# Designing a minibinder against a Christiangramia S9 family peptidase

Our target was an S9 family peptidase from Christiangramia, possibly just one domain of it.

Target sequence: MKNPFSINFKIISEIRHGSAYNIANLIIEEDFPFQIKSNDSWQDKYSWSPNKDGLVLIKWDIKEAQPRFKIYTFDLKNEKLDISDQINGCCHKIKIRNDLTSNYEVYTLINEKEFGFKSGENKTGNNNG

Starting binder: SEAEEIREDIGLTEDLIKLSAMGYKERKAEGASEAELKKAKDFLDLLYEHKARLRKRLEEAQQ

The two are predicted to dock like this:
């Protein structure tokens, strides 16, 4: 299956040379059925569900004392957008399943002093599974 | 190898430092309170301390 929409990024701040984490403007087709601010702080990561009914985008939230992000889950079949609660740290990996649940890894504070990876799962209110 | 894993962790820590520093500068320019800026600075201090520990572990792994 081909992706229903092209997802592209224009990097506006490279954190460091060769960084795994970038801040970018989103470039997406005008007929995309959701209202989002493309000139906002997006990460250059995304994932399509295998059946292409689900899309996740990662939005930075740097207004807090530490880096955070939110997972934007787009349900193309039901035309619903779910936005997660804030997640501390940097989204390192993300993969969305056909039931719109996403599995992710974050690089973040794992105890009082040390940083490392945590795994997590984001479930949407659009899915009864 | 252990040294390669430590170098990768240092890189990720540096990425987080730069992202946190960008946030700090933005909040200061927006007139954030002293308390808000202290929280951001304390977080940056944790990151620099973590990086220092990783650098020490890297030296030990490279003997």
């Amino acid at each position: 299956m081909k992706n229903p929409f092209s997802i592209n990024f224009k990097i506006i701040s490279e954190i460091r040379h060769g960084s795994a984490y970038n801040i970018a403007n989103l470039i997406i087709e005008e007929d995309f059925p959701f209202q989002i601010k493309s000139n906002d702080s997006w990460q250059d990561k995304y994932s399509w569900s295998p059946n292409k009914d689900g899309l996740v985008l990662i939005k930075w939230d740097i207004k807090e004392a530490q880096p955070r992000f939110k997972i934007y889950t787009f349900d193309l079949k039901n035309e619903k957008l779910d936005i997660s609660d804030q997640i501390n740290g940097c989204c390192h990996k993300i993969k969305i399943r056909n039931d719109l649940t996403s599995n992710y890894e974050v690089y973040t504070l794992i105890n009082e002093k040390e940083f490392g990876f945590k795994s997590g799962e984001n479930k949407t209110g659009n899915n009864n599974g | 190898s252990e040294a390669e894993e430590i170098r990768e962790d240092i890189g990720l820590t540096e990425d987080l430092i730069k992202l946190s520093a960008m946030g700090y500068k933005e909040r200061k320019a927006e007139g954030a309170s002293e308390a808000e800026l202290k929280k951001a600075k304390d977080f940056l201090d944790l990151l620099y301390e973590h990086k220092a520990r990783l650098r020490k572990r890297l030296e030990e792994a490279q003997q």

Every structure and outcome here was computed, and none was checked by experiment.

## 1. Leu12Pro and Lys25Arg

We began in the binder's first helix. Leu12 lay against target Tyr21, His92, Tyr107 and Phe117, while Lys25 had no lasting partner. There was reason to expect stronger binding from Leu12Pro with Lys25Arg, and this candidate became the incumbent.

Proline kept those neighbors except His92, and arginine found none. A compact residue may suit this aromatic patch, though we could not separate the mutations.

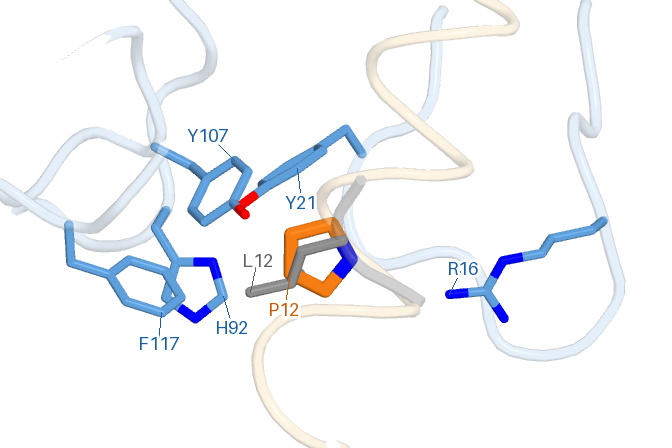
Leu12Pro among target Tyr21, His92, Tyr107 and Phe117, with the old side chain gray, the new one orange and target residues blue. Dashes in these pictures mark polar contacts in a single prediction; some don't hold up in repeat predictions, and the text doesn't count them.

## 2. Pro12Gln and Leu19Ala

Pro12 sat in that aromatic patch, and Leu19 touched target Ile15, Ile23, Trp60 and Pro67. Relative to the incumbent, Pro12Gln with Leu19Ala made a poorer predicted binder.

Glutamine added hydrogen bonds to target Tyr21 and His92, but alanine reached only Pro67. The lost hydrophobic burial may have outweighed the new bonds.

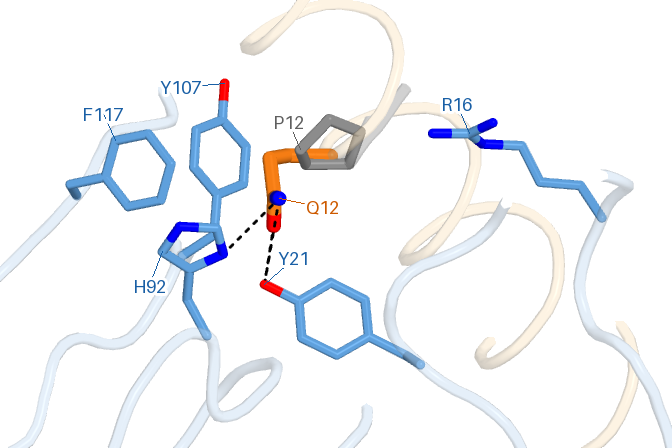
Pro12Gln beside target Tyr21, His92, Tyr107 and Phe117.

## 3. Glu8Met and Leu46Tyr

Glu8 only grazed target Phe117, while Leu46, in the second helix, rested on target Lys113 and Phe115. Introduced together, Glu8Met and Leu46Tyr severely compromised the predicted affinity.

Methionine stayed peripheral, and tyrosine hardly reached Phe115. Perhaps its rigid ring fitted poorly where a flexible chain could settle.

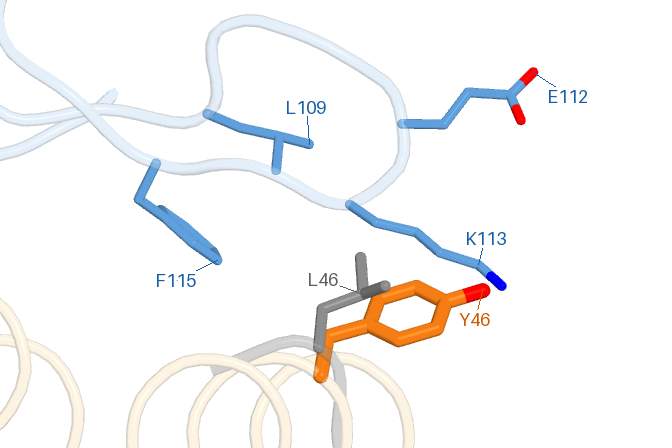
Leu46Tyr near target Leu109, Glu112, Lys113 and Phe115.

## 4. Glu14Asp and Leu16Ile

The binder's Glu14 brushed target Arg16, and Leu16 nestled against target Pro67, Tyr107 and Phe115. Benchmarked against the incumbent, the Glu14Asp and Leu16Ile candidate ranked about equally for predicted binding, so we kept the incumbent.

Aspartate remained marginal, while isoleucine retained leucine's partners and added target Cys90. Both swaps preserved the chemistry, which probably explained the tie.

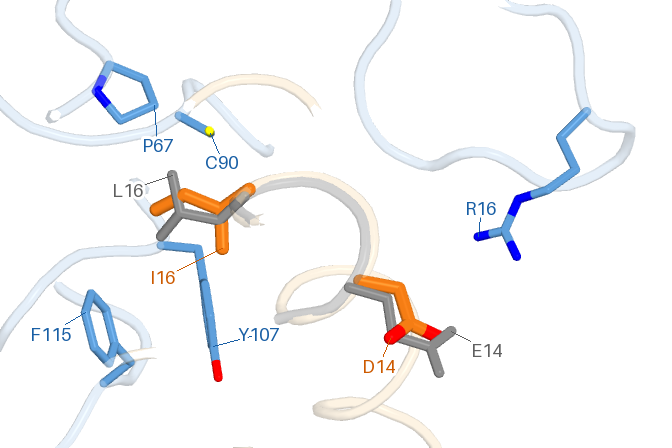
Leu16Ile and Glu14Asp with target Arg16, Pro67, Cys90, Tyr107 and Phe115.

## 5. Ser20Trp and Phe43Thr

Ser20 skimmed target Pro67, and Phe43 leaned on target Gln66 and Phe115. We had reason to expect much weaker binding from Ser20Trp with Phe43Thr.

The complex could not be modelled reliably, so we had no new contacts to read. Crowding by tryptophan and loss of the phenyl ring were both plausible causes.

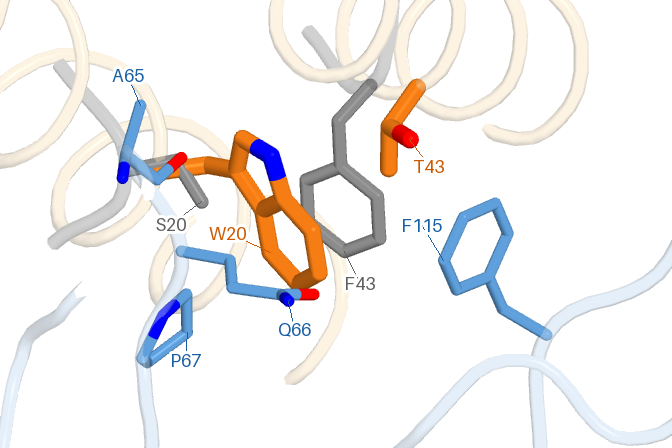
Ser20Trp and Phe43Thr near target Ala65, Gln66, Pro67 and Phe115.

## 6. Ala40Arg

Ala40, in the second helix, touched only Ala65 in a target loop. Relative to the incumbent, Ala40Arg made a far better predicted binder, and we carried it forward.

Arginine lay along target Glu64 and Ala65 and hydrogen-bonded to the backbone of Lys63 and Glu64. Here we could credit a single mutation. Its long side chain probably helped by bringing hydrogen-bond donors to exposed carbonyls, although contacts also shifted along the first helix.

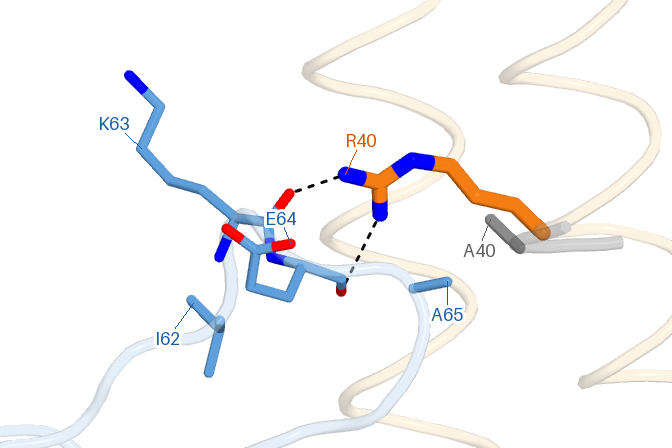
Ala40Arg beside target Ile62, Lys63, Glu64 and Ala65.

## 7. Pro12Ala and Gly23Leu

Pro12 now touched target His92, Tyr107 and Phe117, while Gly23 scarcely met target Ile62. Introduced into the binder, Pro12Ala and Gly23Leu improved the predicted affinity, giving us a new incumbent.

Alanine exchanged His92 for Tyr21, and leucine settled onto Ile62. The binder's Asp15 lost its salt bridge to target Arg16 but bonded to the backbone of target Ala20. The added hydrophobic contact may have helped, as may replacing proline and glycine with good helix formers.

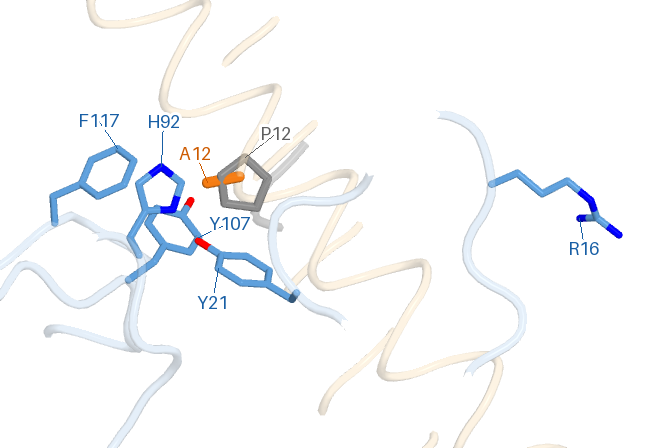
Pro12Ala among target Tyr21, His92, Tyr107 and Phe117.

## 8. Arg25Val

By now, Arg25 formed a salt bridge with target Glu14. Benchmarked against the incumbent, Arg25Val ranked about level for predicted binding and was not adopted.

Valine made no persistent contact, so the bridge was apparently worth little, as is common for charge pairs exposed to water.

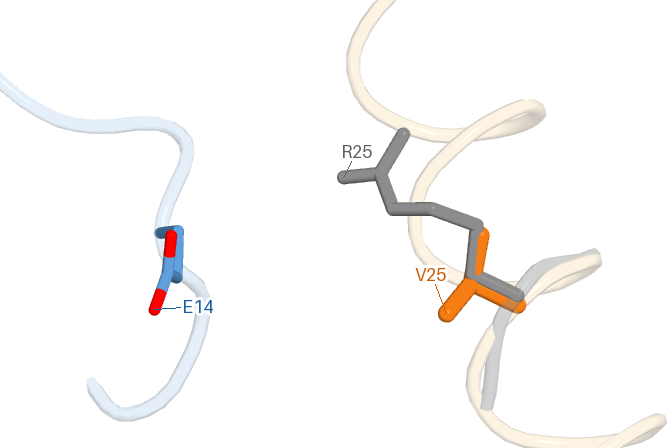
Arg25Val near target Glu14.

## 9. Leu23Phe and Arg40Asn

Leu23 covered target Ile62, while Arg40 touched target Ala65 and bonded to the backbone of Ile62 and Lys63. There were grounds to expect far weaker binding from Leu23Phe with Arg40Asn.

Phenylalanine actually reached further, adding target Ile23, Trp60 and Pro67, but asparagine kept only Ala65. Given the earlier result with arginine, I would suspect the lost backbone bonds, without excluding strain from the larger ring.

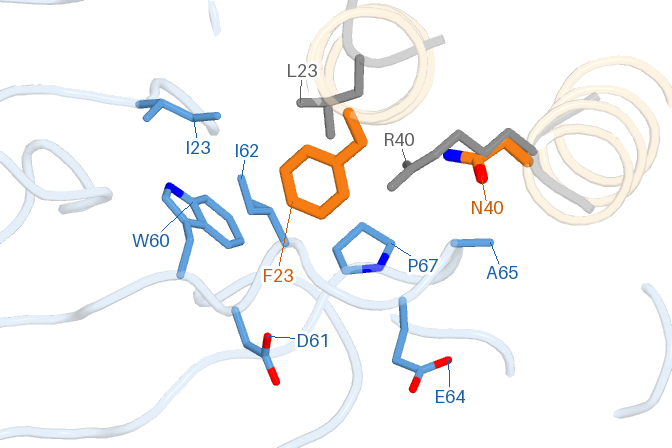
Leu23Phe and Arg40Asn with target Ile23, Trp60, Ile62, Glu64, Ala65 and Pro67.

## 10. Leu46Lys

Leu46 rested on target Phe115. Relative to the incumbent, Leu46Lys made a roughly equivalent predicted binder, and leucine stayed.

Lysine held on to Phe115 and hydrogen-bonded to the backbone of target Glu112. Its flexible hydrocarbon stem probably stood in for leucine, which tyrosine had apparently been unable to do.

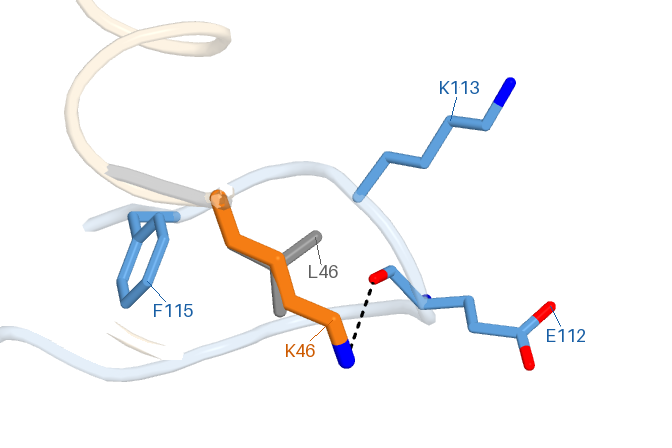
Leu46Lys beside target Glu112, Lys113 and Phe115.

## 11. Phe43Tyr

Phe43 lay against target Ala65, Gln66, Pro67 and Phe115. Introduced alone, Phe43Tyr essentially conserved the predicted affinity, leaving the incumbent in place.

Tyrosine kept the same neighbors. The ring seemed to do the work, with the hydroxyl merely tolerated.

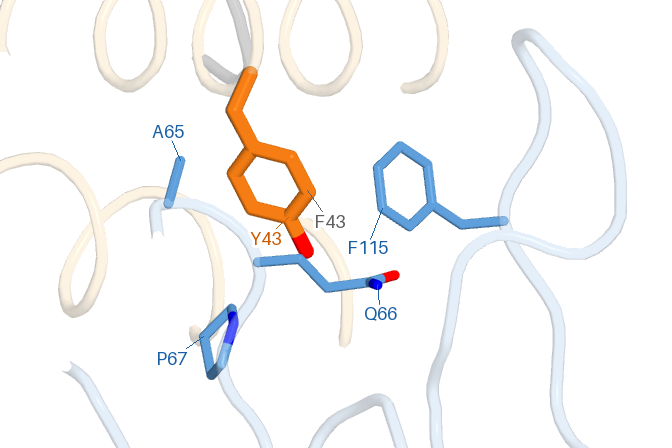
Phe43Tyr against target Ala65, Gln66, Pro67 and Phe115.

## 12. Ala12Met and Leu16Ala

Ala12 touched target Tyr21, Tyr107 and Phe117, and Leu16 spanned target Tyr21, Pro67, Cys90, Tyr107 and Phe115. Benchmarked against the incumbent, the Ala12Met and Leu16Ala candidate ranked far lower for predicted binding.

Methionine traded Tyr21 for target Ala20 and His92, while Ala16 retained only Tyr107. The binder's Asp9 and His50 also lost their hydrogen bonds to Tyr107. We had probably hollowed out the center of the interface, and perhaps crowded the site next door.

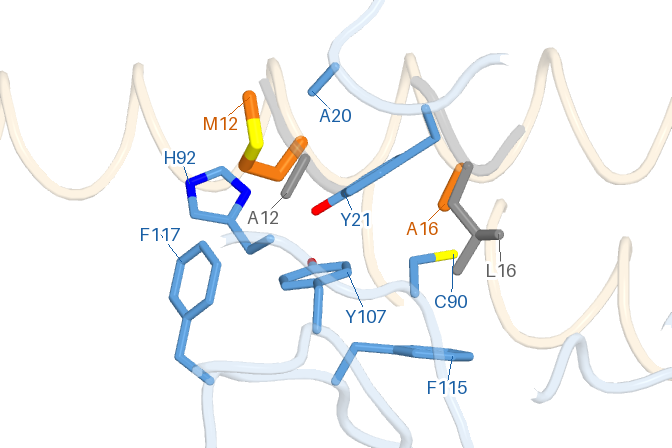
Ala12Met and Leu16Ala among target Tyr21, Cys90, His92, Tyr107, Phe115 and Phe117.

## 13. Ala12Val and Leu23Lys

Ala12 faced the aromatic patch, and Leu23 covered target Ile62. We had reason to expect much weaker binding from Ala12Val with Leu23Lys.

Both new residues kept the old partners, so their own contacts explained little, although the binder's Asp9 came away from target Tyr107. Branched valine may have shifted the helix, or lysine's charge may have suited Ile62 poorly.

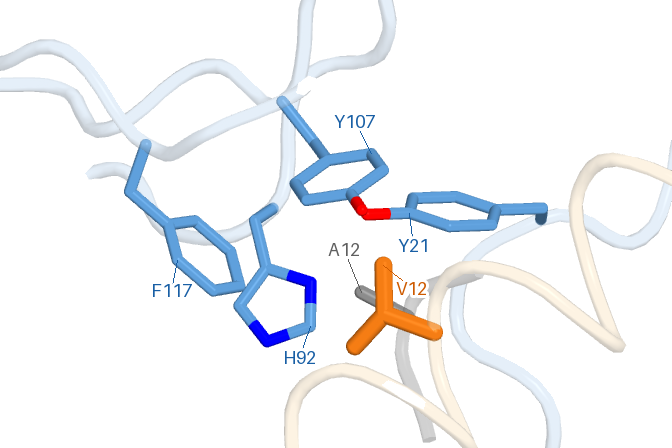
Ala12Val beside target Tyr21, His92, Tyr107 and Phe117.

## 14. Asp9Glu and His50Lys

Asp9 and His50 both hydrogen-bonded to target Tyr107. His50 also lay against target Glu114 and Phe115, bonding to the latter's backbone. Relative to the incumbent, Asp9Glu with His50Lys made a comparable predicted binder and was set aside.

Glutamate kept its bond and reached target Phe117, but approached the like-charged Glu114. Lysine gave up Tyr107 and formed a salt bridge with Glu114. Gains and losses may simply have cancelled.

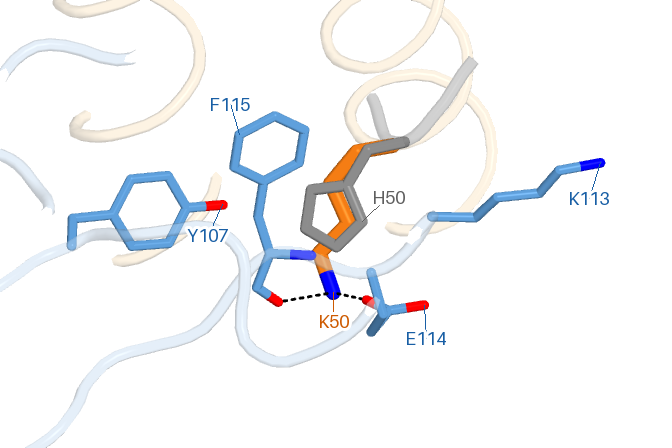
His50Lys near target Tyr107, Lys113, Glu114 and Phe115.

## 15. Ala12Leu and Lys18Asn

Ala12 sat against target Tyr21, Tyr107 and Phe117, while Lys18 only grazed target Ile15. Introduced together, Ala12Leu and Lys18Asn sharply compromised the predicted affinity.

Leucine added target His92, yet the binder's Asp9 no longer lay against Tyr107. Asparagine stayed peripheral, so I would suspect bulk at position 12, although asparagine can also destabilize a helix.

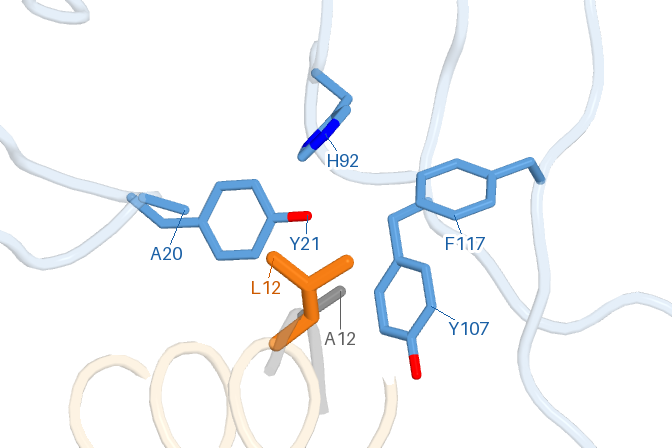
Ala12Leu among target Ala20, Tyr21, His92, Tyr107 and Phe117.

## 16. Ala12Val and Asp15Ser

One turn from Ala12 and its aromatic neighbors, Asp15 touched target Ser19 and Tyr21 and bonded to the backbone of Ala20. Benchmarked against the incumbent, the Ala12Val and Asp15Ser candidate ranked lower for predicted binding.

Serine preserved the backbone bond but left Ser19, and valine added target His92. The binder's Asp9 and His50 both lost their bonds to target Tyr107, hinting again that extra bulk disturbed this region.

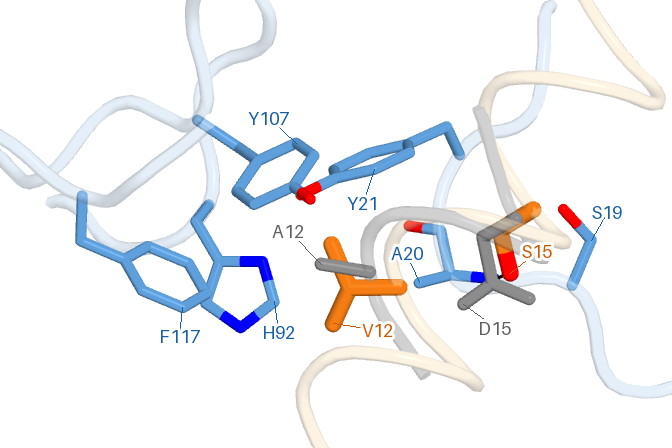
Ala12Val and Asp15Ser with target Ser19, Ala20, Tyr21, His92, Tyr107 and Phe117.

## 17. Ala12Asn and Arg53Gln

Ala12 occupied the aromatic patch, while Arg53, in the second helix, hydrogen-bonded to the backbone of target Lys113. There was reason to expect weaker binding from Ala12Asn with Arg53Gln.

Asparagine touched target His92 and Tyr107 but left Tyr21 and Phe117, and glutamine found no stable partner. Either a polar group among the rings or the missing backbone bond could have been responsible.

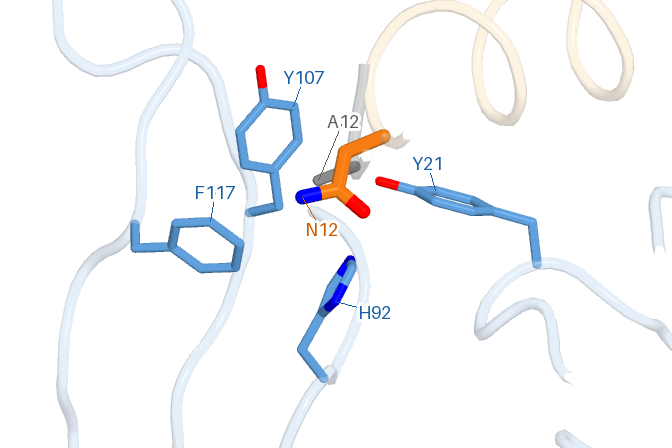
Ala12Asn near target Tyr21, His92, Tyr107 and Phe117.

## What this target wants from a binder

Our best design was the seventh candidate, which differed from the start by Leu12Ala, Gly23Leu, Lys25Arg and Ala40Arg. It was predicted to bind far better than the starting binder, with a confidently modelled interface.

Final binder: SEAEEIREDIGATEDLIKLSAMLYRERKAEGASEAELKKRKDFLDLLYEHKARLRKRLEEAQQ

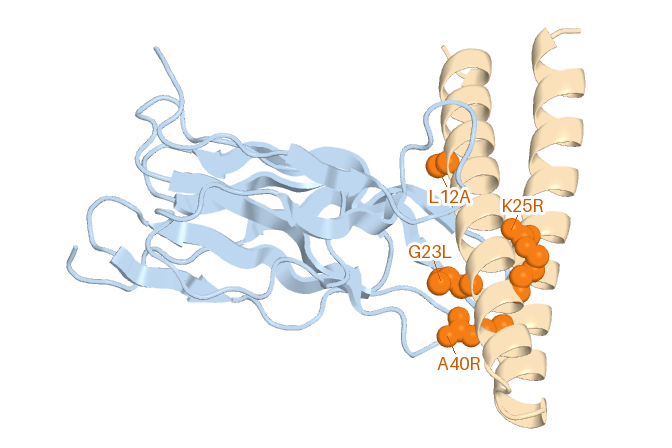
The final complex, with the target pale blue, the binder pale orange and side chains that differ from the start as orange spheres.

So what should we take away? Along the binder's first helix, the predictions favored a small residue at position 12, facing target Tyr21, Tyr107 and Phe117. Every replacement for alanine lost ground, though each came with another mutation. They also favored leucine or isoleucine at 16, leucine at 19 against target Ile23 and Trp60, and leucine at 23 over target Ile62. Binder Asp9, Thr13 and His50 supplied hydrogen bonds to target Tyr107.

Along the second helix, the clearest preference was arginine at 40, reaching the backbone of the target loop around Lys63. Around target Phe115, the predictions favored an aromatic ring at binder position 43 and leucine or lysine at 46.

The paired mutations suggested avoiding bulk at binder positions 12 and 20, truncation at 16, 19, 40 or 43, lysine at 23 and tyrosine at 46. Finally, extra contacts alone did not ensure better predicted binding, and the salt bridge at position 25 appeared dispensable.